# Fitting a nanobody to a Guyparkeria antirepressor domain

The surface covered by this nanobody is a patchwork of helices and loops on the antirepressor protein C-terminal domain-containing protein from an unclassified Guyparkeria. Every structure and outcome here comes from prediction, and none from an assay.

Target: MHPQRTAGQDYRSPYLPDHYTVETAAAMLGIGKLELFRELRRLGLIEKRGTKPKKPYIEQGLMSVRNSSFNHPGTGKRGYYQRPMITPAGVVWLHDQGVGNAS

Starting nanobody: QVKLEESGGGSVQAGGSLRLSCAASGHKKSNYYMGWFRQVPGKEREGVARIDRSDGSTWYADSVRDRFTISQDNAKNTVYLQMNSLKLEDTAIYYCTLELRLPRGATTSVYVWGQGTQVTVSS

Here is the predicted structure of the unmutated complex.
């Protein structure tokens, strides 16, 4: 009675994130994190120095930033930084550009 | 960038029919699934129907099988959901989705969502 329900369990993904870390997006694309950063720079989505996404790609909804924080171990003070993120549409776009494993 | 544009939602009496449409743009043709999820407020989203764009194969949730039909028009890059014999329990927000086939997607899939369209079935 439930073979269709079993076959459809993967399609019932209950959590659909708005964005992924570069590490997670790289794993989804089947490549290493550093390789994805190189591809993002090569394709012009992030700046050549650092990891900041370029404004047009944020506006197009392919990348975003997340404000993040950490505690400095030596001082206990909170530091802040912006982490580059890739949206689901961004992962699709990168895949269409040929980023990732040719399976 | 990929965009999904949904239409066809609305209100209908039980036993009636509606047809949803979803036009996709901004992506190259590749090995994607397209399909529909639905969500009743306060509950988890659930898959309704899915079509494999590469070979046309379909999947349906048990609750809609034999009542709903998913189809595609590749020339228009559009997917349709024909909903017949609608029941009160089919009332939900219906979301068009594009699901990327990934080489390493066993535990996670990448979905692009439409904005959702309301379907309301009344007695």
């Amino acid at each position: 009675m439930h073979p269709q329900r079993t076959a459809g369990q993967d399609y019932r993904s209950p959590y659909l994130p708005d964005h992924y870390t570069v590490e997670t997006a790289a794993a989804m694309l089947g490549i290493g994190k550093l390789e994805l950063f190189r591809e993002l720079r090569r394709l012009g989505l992030i700046e050549k120095r650092g990891t900041k996404p370029k404004k047009p790609y944020i506006e197009q909804g392919l990348m975003s930033v997340r404000n993040s924080s950490f505690n400095h171990p030596g001082t206990g003070k909170r530091g802040y930084y912006q982490r580059p993120m890739i949206t689901p549409a961004g992962v699709v776009w990168l895949h269409d550009q040929g980023v990732g494993n040719a399976s | 960038q990929v965009k999904l544009e949904e239409s066809g939602g609305g209100s209908v009496q039980a036993g009636g029919s509606l047809r949803l449409s979803c036009a996709a743009s901004g992506h190259k043709k590749s090995n994607y699934y397209m399909g529909w999820f639905r969500q009743v407020p306060g509950k988890e989203r659930e898959g309704v129907a899915r079509i494999d764009r590469s070979d046309g194969s379909t999947w349906y949730a048990d609750s809609v099988r034999d009542r709903f039909t998913i189809s595609q028009d590749n020339a228009k890059n559009t997917v349709y959901l024909q909903m017949n014999s609608l029941k009160l329990e089919d009332t939900a927000i219906y979301y068009c989705t594009l699901e990327l086939r990934l080489p390493r997607g066993a535990t996670t899939s990448v979905y692009v969502w439409g904005q959702g369209t309301q379907v309301t079935v009344s007695s």

Numbering is sequential along each chain, not an antibody scheme. Residues belong to the binder unless assigned to the target. Each candidate is built on and compared with the baseline, the best design so far. The starting design has no reliably modelled pose.

## 1. What do S30F and R50D do?

Predicted affinity is lower. CDR1 gains an aromatic ring and a CDR2 charge is reversed, but neither design docks convincingly, so contacts offer no explanation.

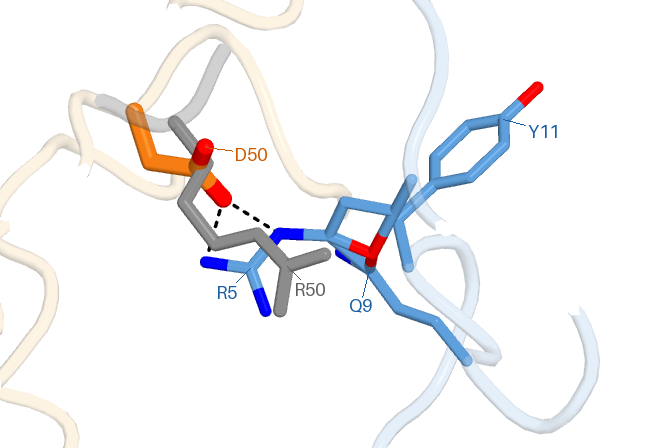
R50D with target Arg5, Gln9 and Tyr11, showing the old side chain in gray, the new in orange and the target in blue. In every panel, a dashed line is a polar contact in that particular model; a bond that most other predictions lack is treated as absent in the text.

## 2. Does K28T matter?

It is predicted to be harmless, and the baseline stays. Replacing this CDR1 lysine with a small, neutral side chain leaves the pose unresolved.

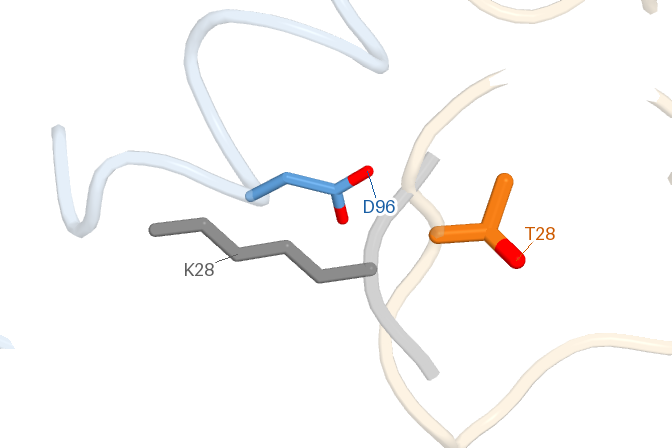
K28T with target Asp96.

## 3. How do D52R and P103R fare?

They come out ahead in the prediction and form the new baseline. A pose emerges, with Arg103 in CDR3 hydrogen-bonding to the backbone of target Ala27. Arg52 in CDR2 finds no lasting partner, though either substitution could be responsible.

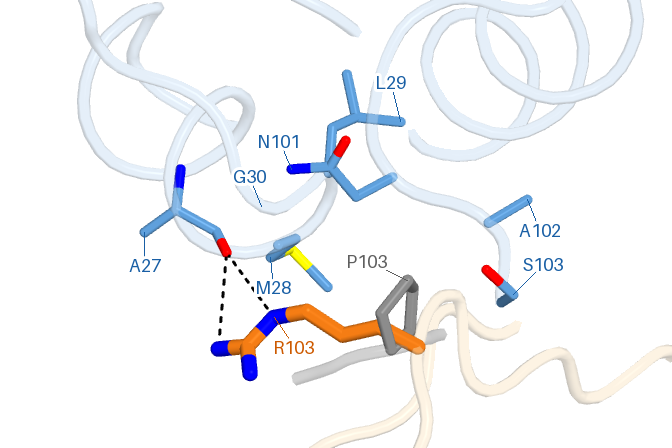
P103R with target Ala27, Met28, Leu29 and Gly30.

## 4. What follows from T97F and L102F?

The pair is expected to hurt. In the baseline's CDR3, Thr97 hydrogen-bonds to target Tyr11, while Leu102 rests against target Met28, Leu29 and His95. With both phenylalanines the pose becomes uncertain, perhaps because one or both rings are too bulky.

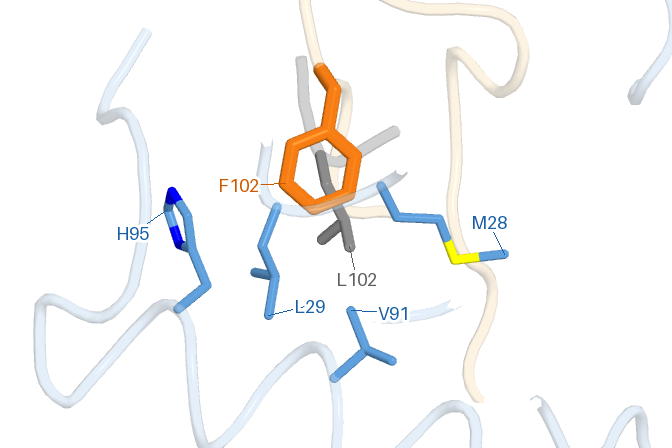
L102F with target Met28, Leu29, Val91 and His95.

## 5. What about G35R with L102Y?

The calculation disfavors them, and no dependable pose remains. Gly35 in CDR1 only grazes target Tyr11, and arginine needs much more room. A second aromatic in place of Leu102 suggests that its helical site prefers leucine, although neither ring is tested alone.

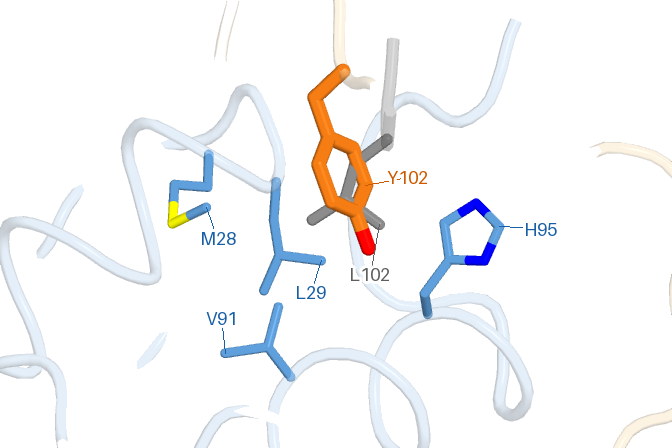
L102Y laid onto the earlier pose, with target Met28, Leu29, Val91 and His95.

## 6. What do K29Y, S57T, R103P and T107Y add up to?

Predicted affinity is about the same, so the baseline stays. Like the lysine, Tyr29 in CDR1 lies against target His95, but it adds a hydrogen bond there and reaches target Asp96. Pro103 trades the bond to target Ala27 for packing on His95. Tyr107 brushes target Gln9, Thr57 makes no stable contact, and the shifted pose separates Leu102 from target Leu29. Gains and losses may cancel.

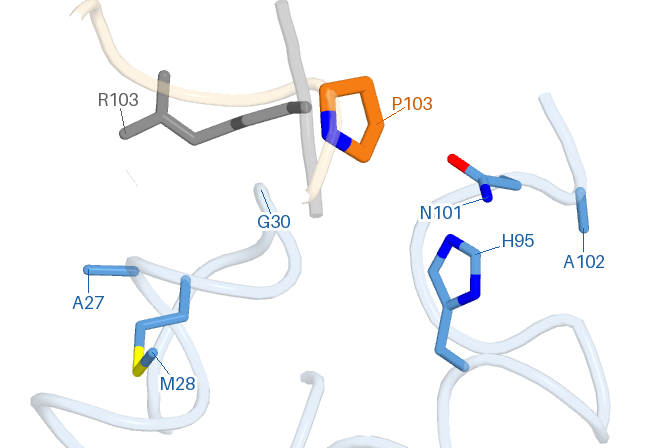
R103P with target Ala27, Met28 and His95.

## 7. How are E99Y and V110L received?

Predicted affinity is far lower, and the pose is no longer reliable. In the baseline's CDR3, Glu99 skims target Tyr11, and Val110 nestles against target Met28, Pro88 and Val91. That nonpolar patch may have no room for leucine, but the large Tyr99 could equally be the cause.

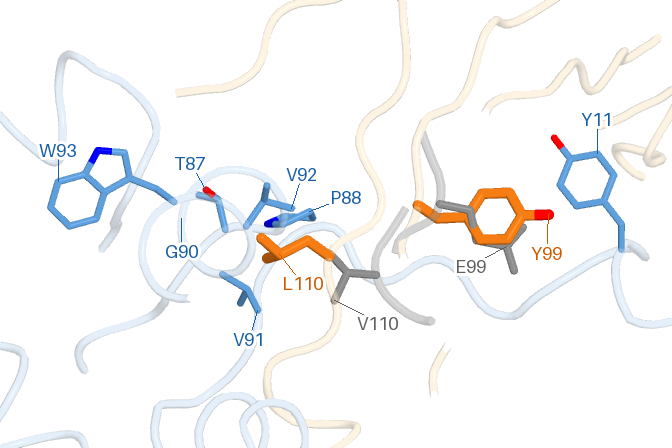
V110L and E99Y laid onto the earlier pose, with target Tyr11, Pro88 and Val91.

## 8. What does T108V do?

It is favored by the calculation and carried forward. Swapping a hydroxyl for a methyl turns a glancing CDR3 contact with target Met28 into real packing, plausibly because methionine suits a nonpolar neighbor. The gain comes despite a shift that costs contacts from Gln1, Lys29 and Leu102.

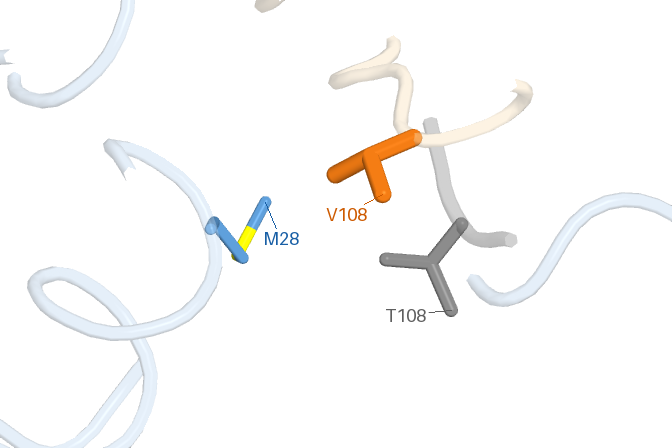
T108V with target Met28.

## 9. What happens with V108I and S109P?

This candidate comes out behind in the prediction. Ile108 still meets target Met28, while Pro109 only brushes it and target Tyr20. The binder shifts, gaining framework contacts with target Leu16 and Asp18 but pulling Leu100 off target Val92 and His95. A longer side chain or proline's rigidity may displace CDR3.

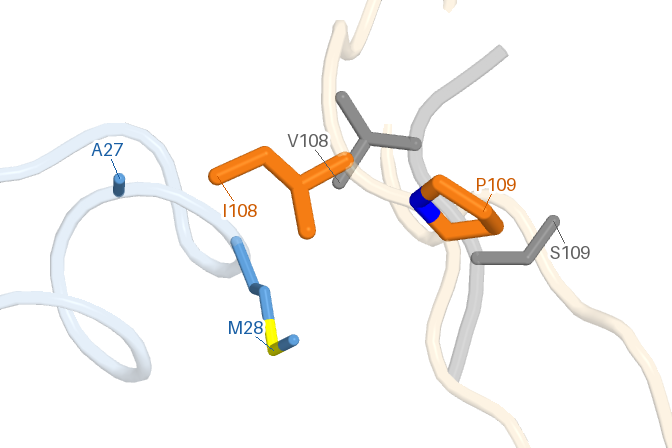
V108I and S109P with target Ala27 and Met28.

## 10. How do R104F and G105R perform?

Predicted affinity is higher, and both join the baseline. Arg104 in CDR3 hardly reaches target Ser103, whereas Phe104 lies against target Gly30, Asn101 and Ala102. As the pose adjusts, Arg103 forms a backbone hydrogen bond with target Ser103. Position 105 has no consistent contact before or after, so the ring's packing is the likelier, though unproven, contributor.

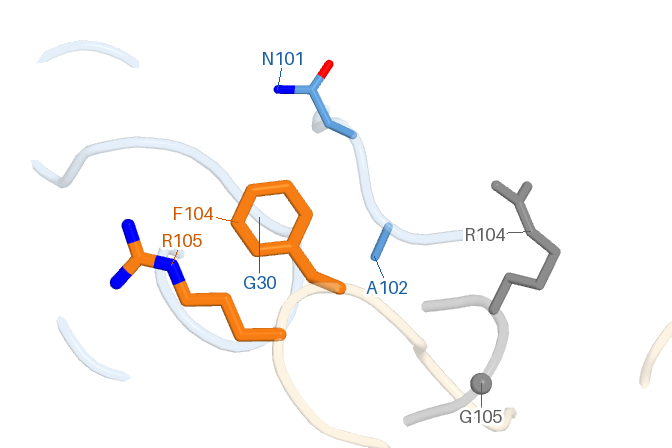
R104F and G105R with target Gly30, Asn101 and Ala102, the old binder laid onto the new pose.

## 11. What is the effect of R50M and L100T?

They are predicted to be very harmful. Met50 preserves the arginine's packing on target Tyr11, but the short, polar Thr100 scarcely reaches target Val92 and His95, which leucine covers. Phe104 and Val112 also lose packing as the pose moves. Lost nonpolar contact at 100 seems the likelier cause.

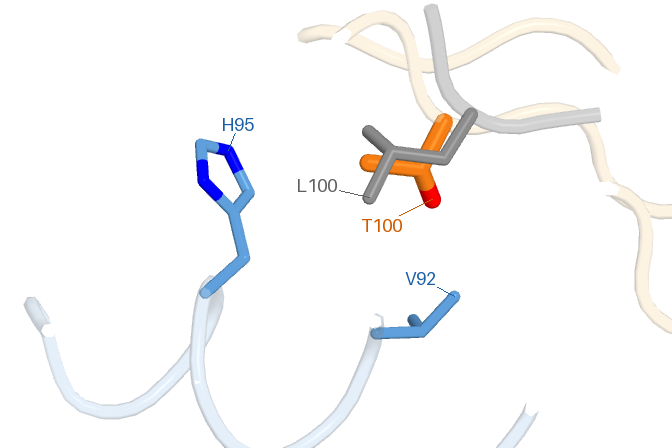
L100T with target Val92 and His95.

## 12. Where do R50K and R101P lead?

They fall behind in the prediction. Lys50 keeps the charge but loses target Tyr11, while Pro101 gives up faint contacts with target Gln9 and Ser103. The pose shifts, possibly because proline constrains the CDR3 backbone between Leu100 and Leu102.

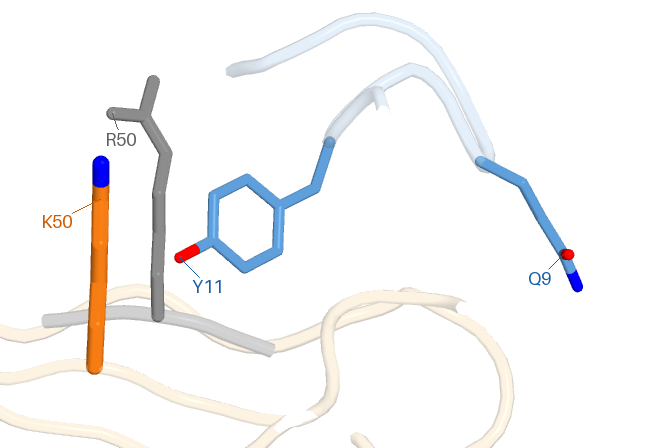
R50K with target Gln9 and Tyr11.

## 13. What comes of Y32R and R101M?

The calculation strongly disfavors them. Tyr32 in CDR1 packs against target Val92 and hydrogen-bonds to target Asp96, and arginine does neither despite its complementary charge. Met101 drops only marginal contacts. Leu100 and Leu102 lose some packing in the shifted pose, so the tyrosine may help seat the binder.

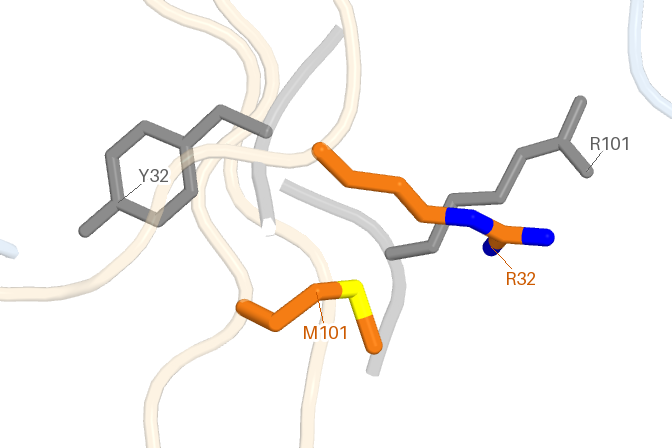
Y32R and R101M, the old binder laid onto the new pose, with no target residue near enough to draw.

## 14. Does N31L make a difference?

It is expected to hurt. Neither asparagine nor leucine at this CDR1 position holds a contact with the target, so the contacts leave the result unexplained.

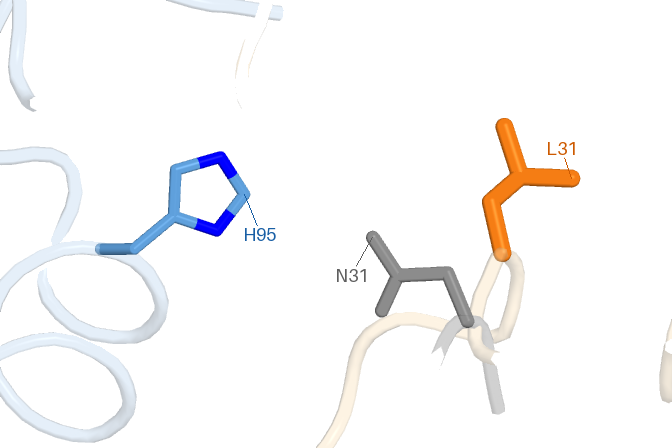
N31L with target His95.

## 15. How do R50K and Y111F compare?

The prediction is essentially level, and neither is kept. Lys50 again lets go of target Tyr11. In CDR3, Phe111 exchanges the tyrosine's light contacts with target Tyr11 and Pro88 for packing on target His2. Lysine at 50 is thus tolerable here, which casts suspicion on the proline in candidate 12.

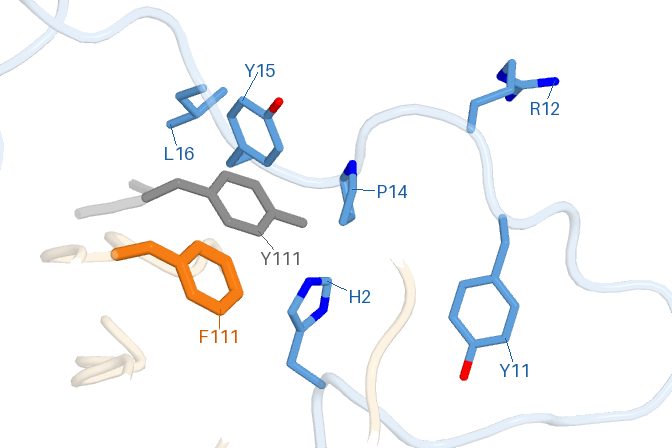
Y111F with target His2, Tyr11, Pro14 and Leu16.

## 16. What do K29E and F104T change?

Predicted affinity barely moves, leaving the baseline in place. Glu29 loses the lysine's packing on target His95 and just touches target Asp96. Thr104 releases target Asn101 but retains Gly30 and Ala102, suggesting that an aromatic ring is not essential there.

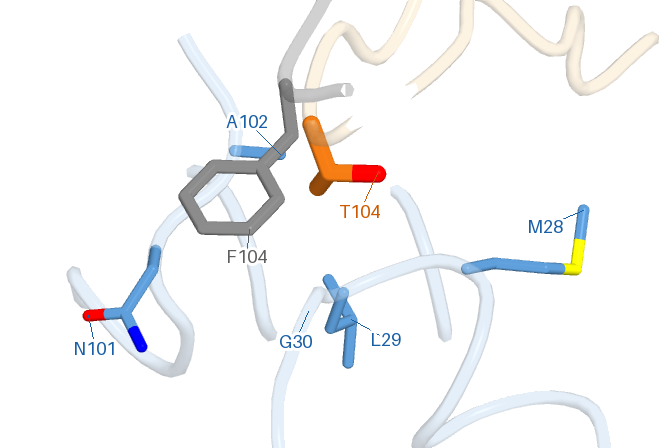
F104T with target Gly30, Asn101 and Ala102, the old binder laid onto the new pose.

## 17. What is the result of K28I?

It is predicted to be helpful and enters the baseline. Lys28's backbone hydrogen bond to target Asp96 gives way to light contact with target Val92 and Asp96. The pose shifts, and Ser30 now hydrogen-bonds to target His95 and Asp96, while Phe37, Arg50 and Trp59 leave target Tyr11. The benefit may come from reseating CDR1. Threonine's neutral result, on a design without a settled pose, says little about this.

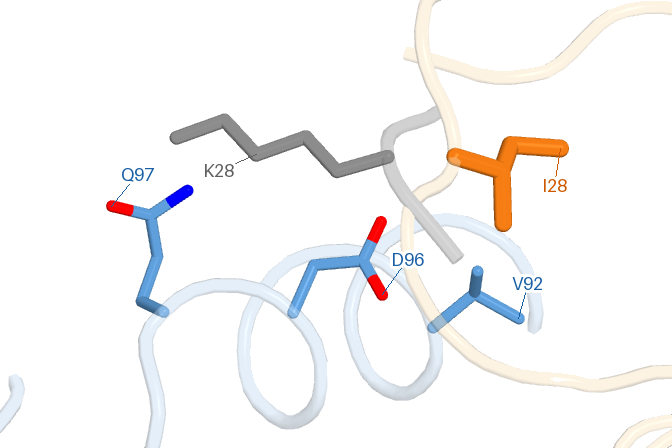
K28I with target Val92, Asp96 and Gln97.

## 18. How do R103K and F104L turn out?

Predicted affinity is lower. Lys103 keeps the backbone bond to target Ser103 and adds further hydrogen bonding, but Leu104 holds only target Asn101. Phenylalanine and threonine both reach target Gly30 and Ala102, so losing those may matter, although the lysine's role is not isolated.

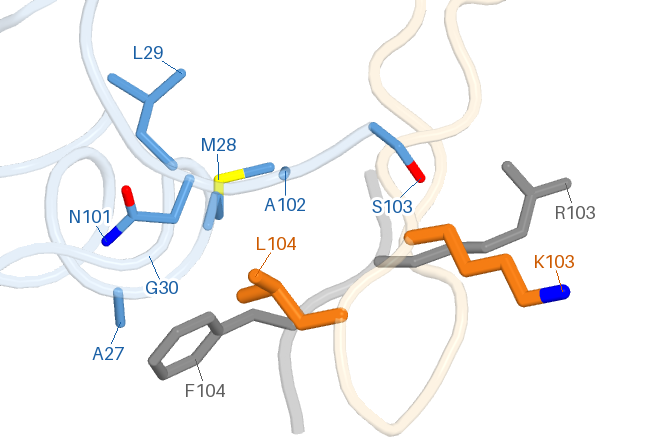
F104L and R103K with target Gly30, Asn101, Ala102 and Ser103.

## 19. What do M34I, D55S, T97I and R101I bring?

The set is favored by the calculation and kept. Thr97 has no persistent contact in this baseline, but Ile97 packs on target Tyr11 and Pro14. Positions 34 and 55 stay out of contact, and 101 still grazes target Ser103. In the shifted pose, framework Phe37 and Arg45 meet target Leu16, and Gly47 forms a backbone bond with target Arg12. Isoleucine may fit at 97 where phenylalanine is too bulky, but the credit cannot be assigned.

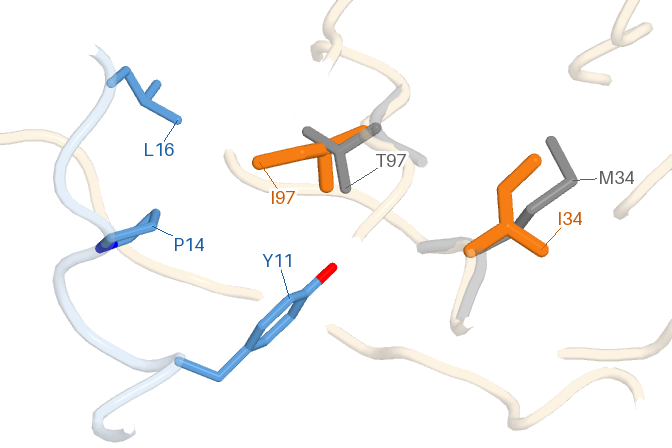
T97I and M34I with target Tyr11, Pro14 and Leu16, the old binder laid onto the new pose.

## What this target wants

Candidate 19 is the best overall, with a confidently modelled interface and far higher predicted affinity than the start. It carries K28I, M34I, D52R, D55S, T97I, R101I, P103R, R104F, G105R and T108V.

Final nanobody: QVKLEESGGGSVQAGGSLRLSCAASGHIKSNYYIGWFRQVPGKEREGVARIRRSSGSTWYADSVRDRFTISQDNAKNTVYLQMNSLKLEDTAIYYCILELILRFRATVSVYVWGQGTQVTVSS

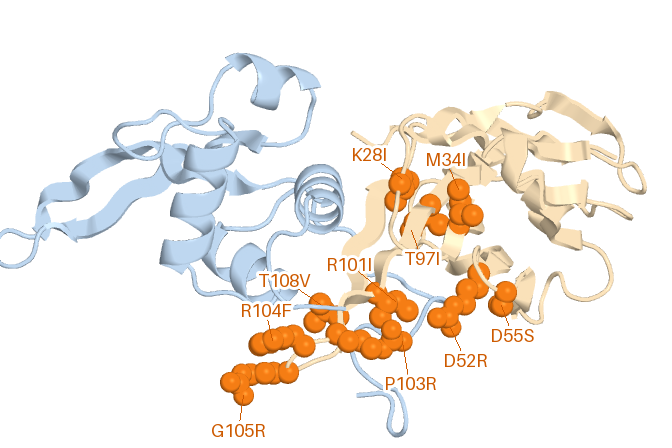
The final complex, with the target pale blue, the binder pale orange and side chains that differ from the start as orange spheres.

The predictions favor aliphatic CDR3 side chains on the target's helices: Leu100 against Val92 and His95, Leu102 against Met28 and His95, Val108 against Met28, and Val110 against Met28, Pro88 and Val91. Position 104 appears to need a side chain that reaches target Gly30 and Ala102, as phenylalanine does.

In CDR1, they favor isoleucine at 28, with the small, polar Ser30 hydrogen-bonding to target His95 and Asp96. The target's loop from Tyr11 to Leu16 takes nonpolar and aromatic packing from Ile97, Tyr111, Phe37 and Trp113, with Arg50 and Trp59 back on its Tyr11.

The predictions disfavor leucine at 31 and candidates with aromatics at 97, 99 or 102, threonine at 100, leucine at 104 or 110, arginine at 32, or proline at 101 or 109. Apart from N31L, each comes with another substitution, so these are cautions rather than rules.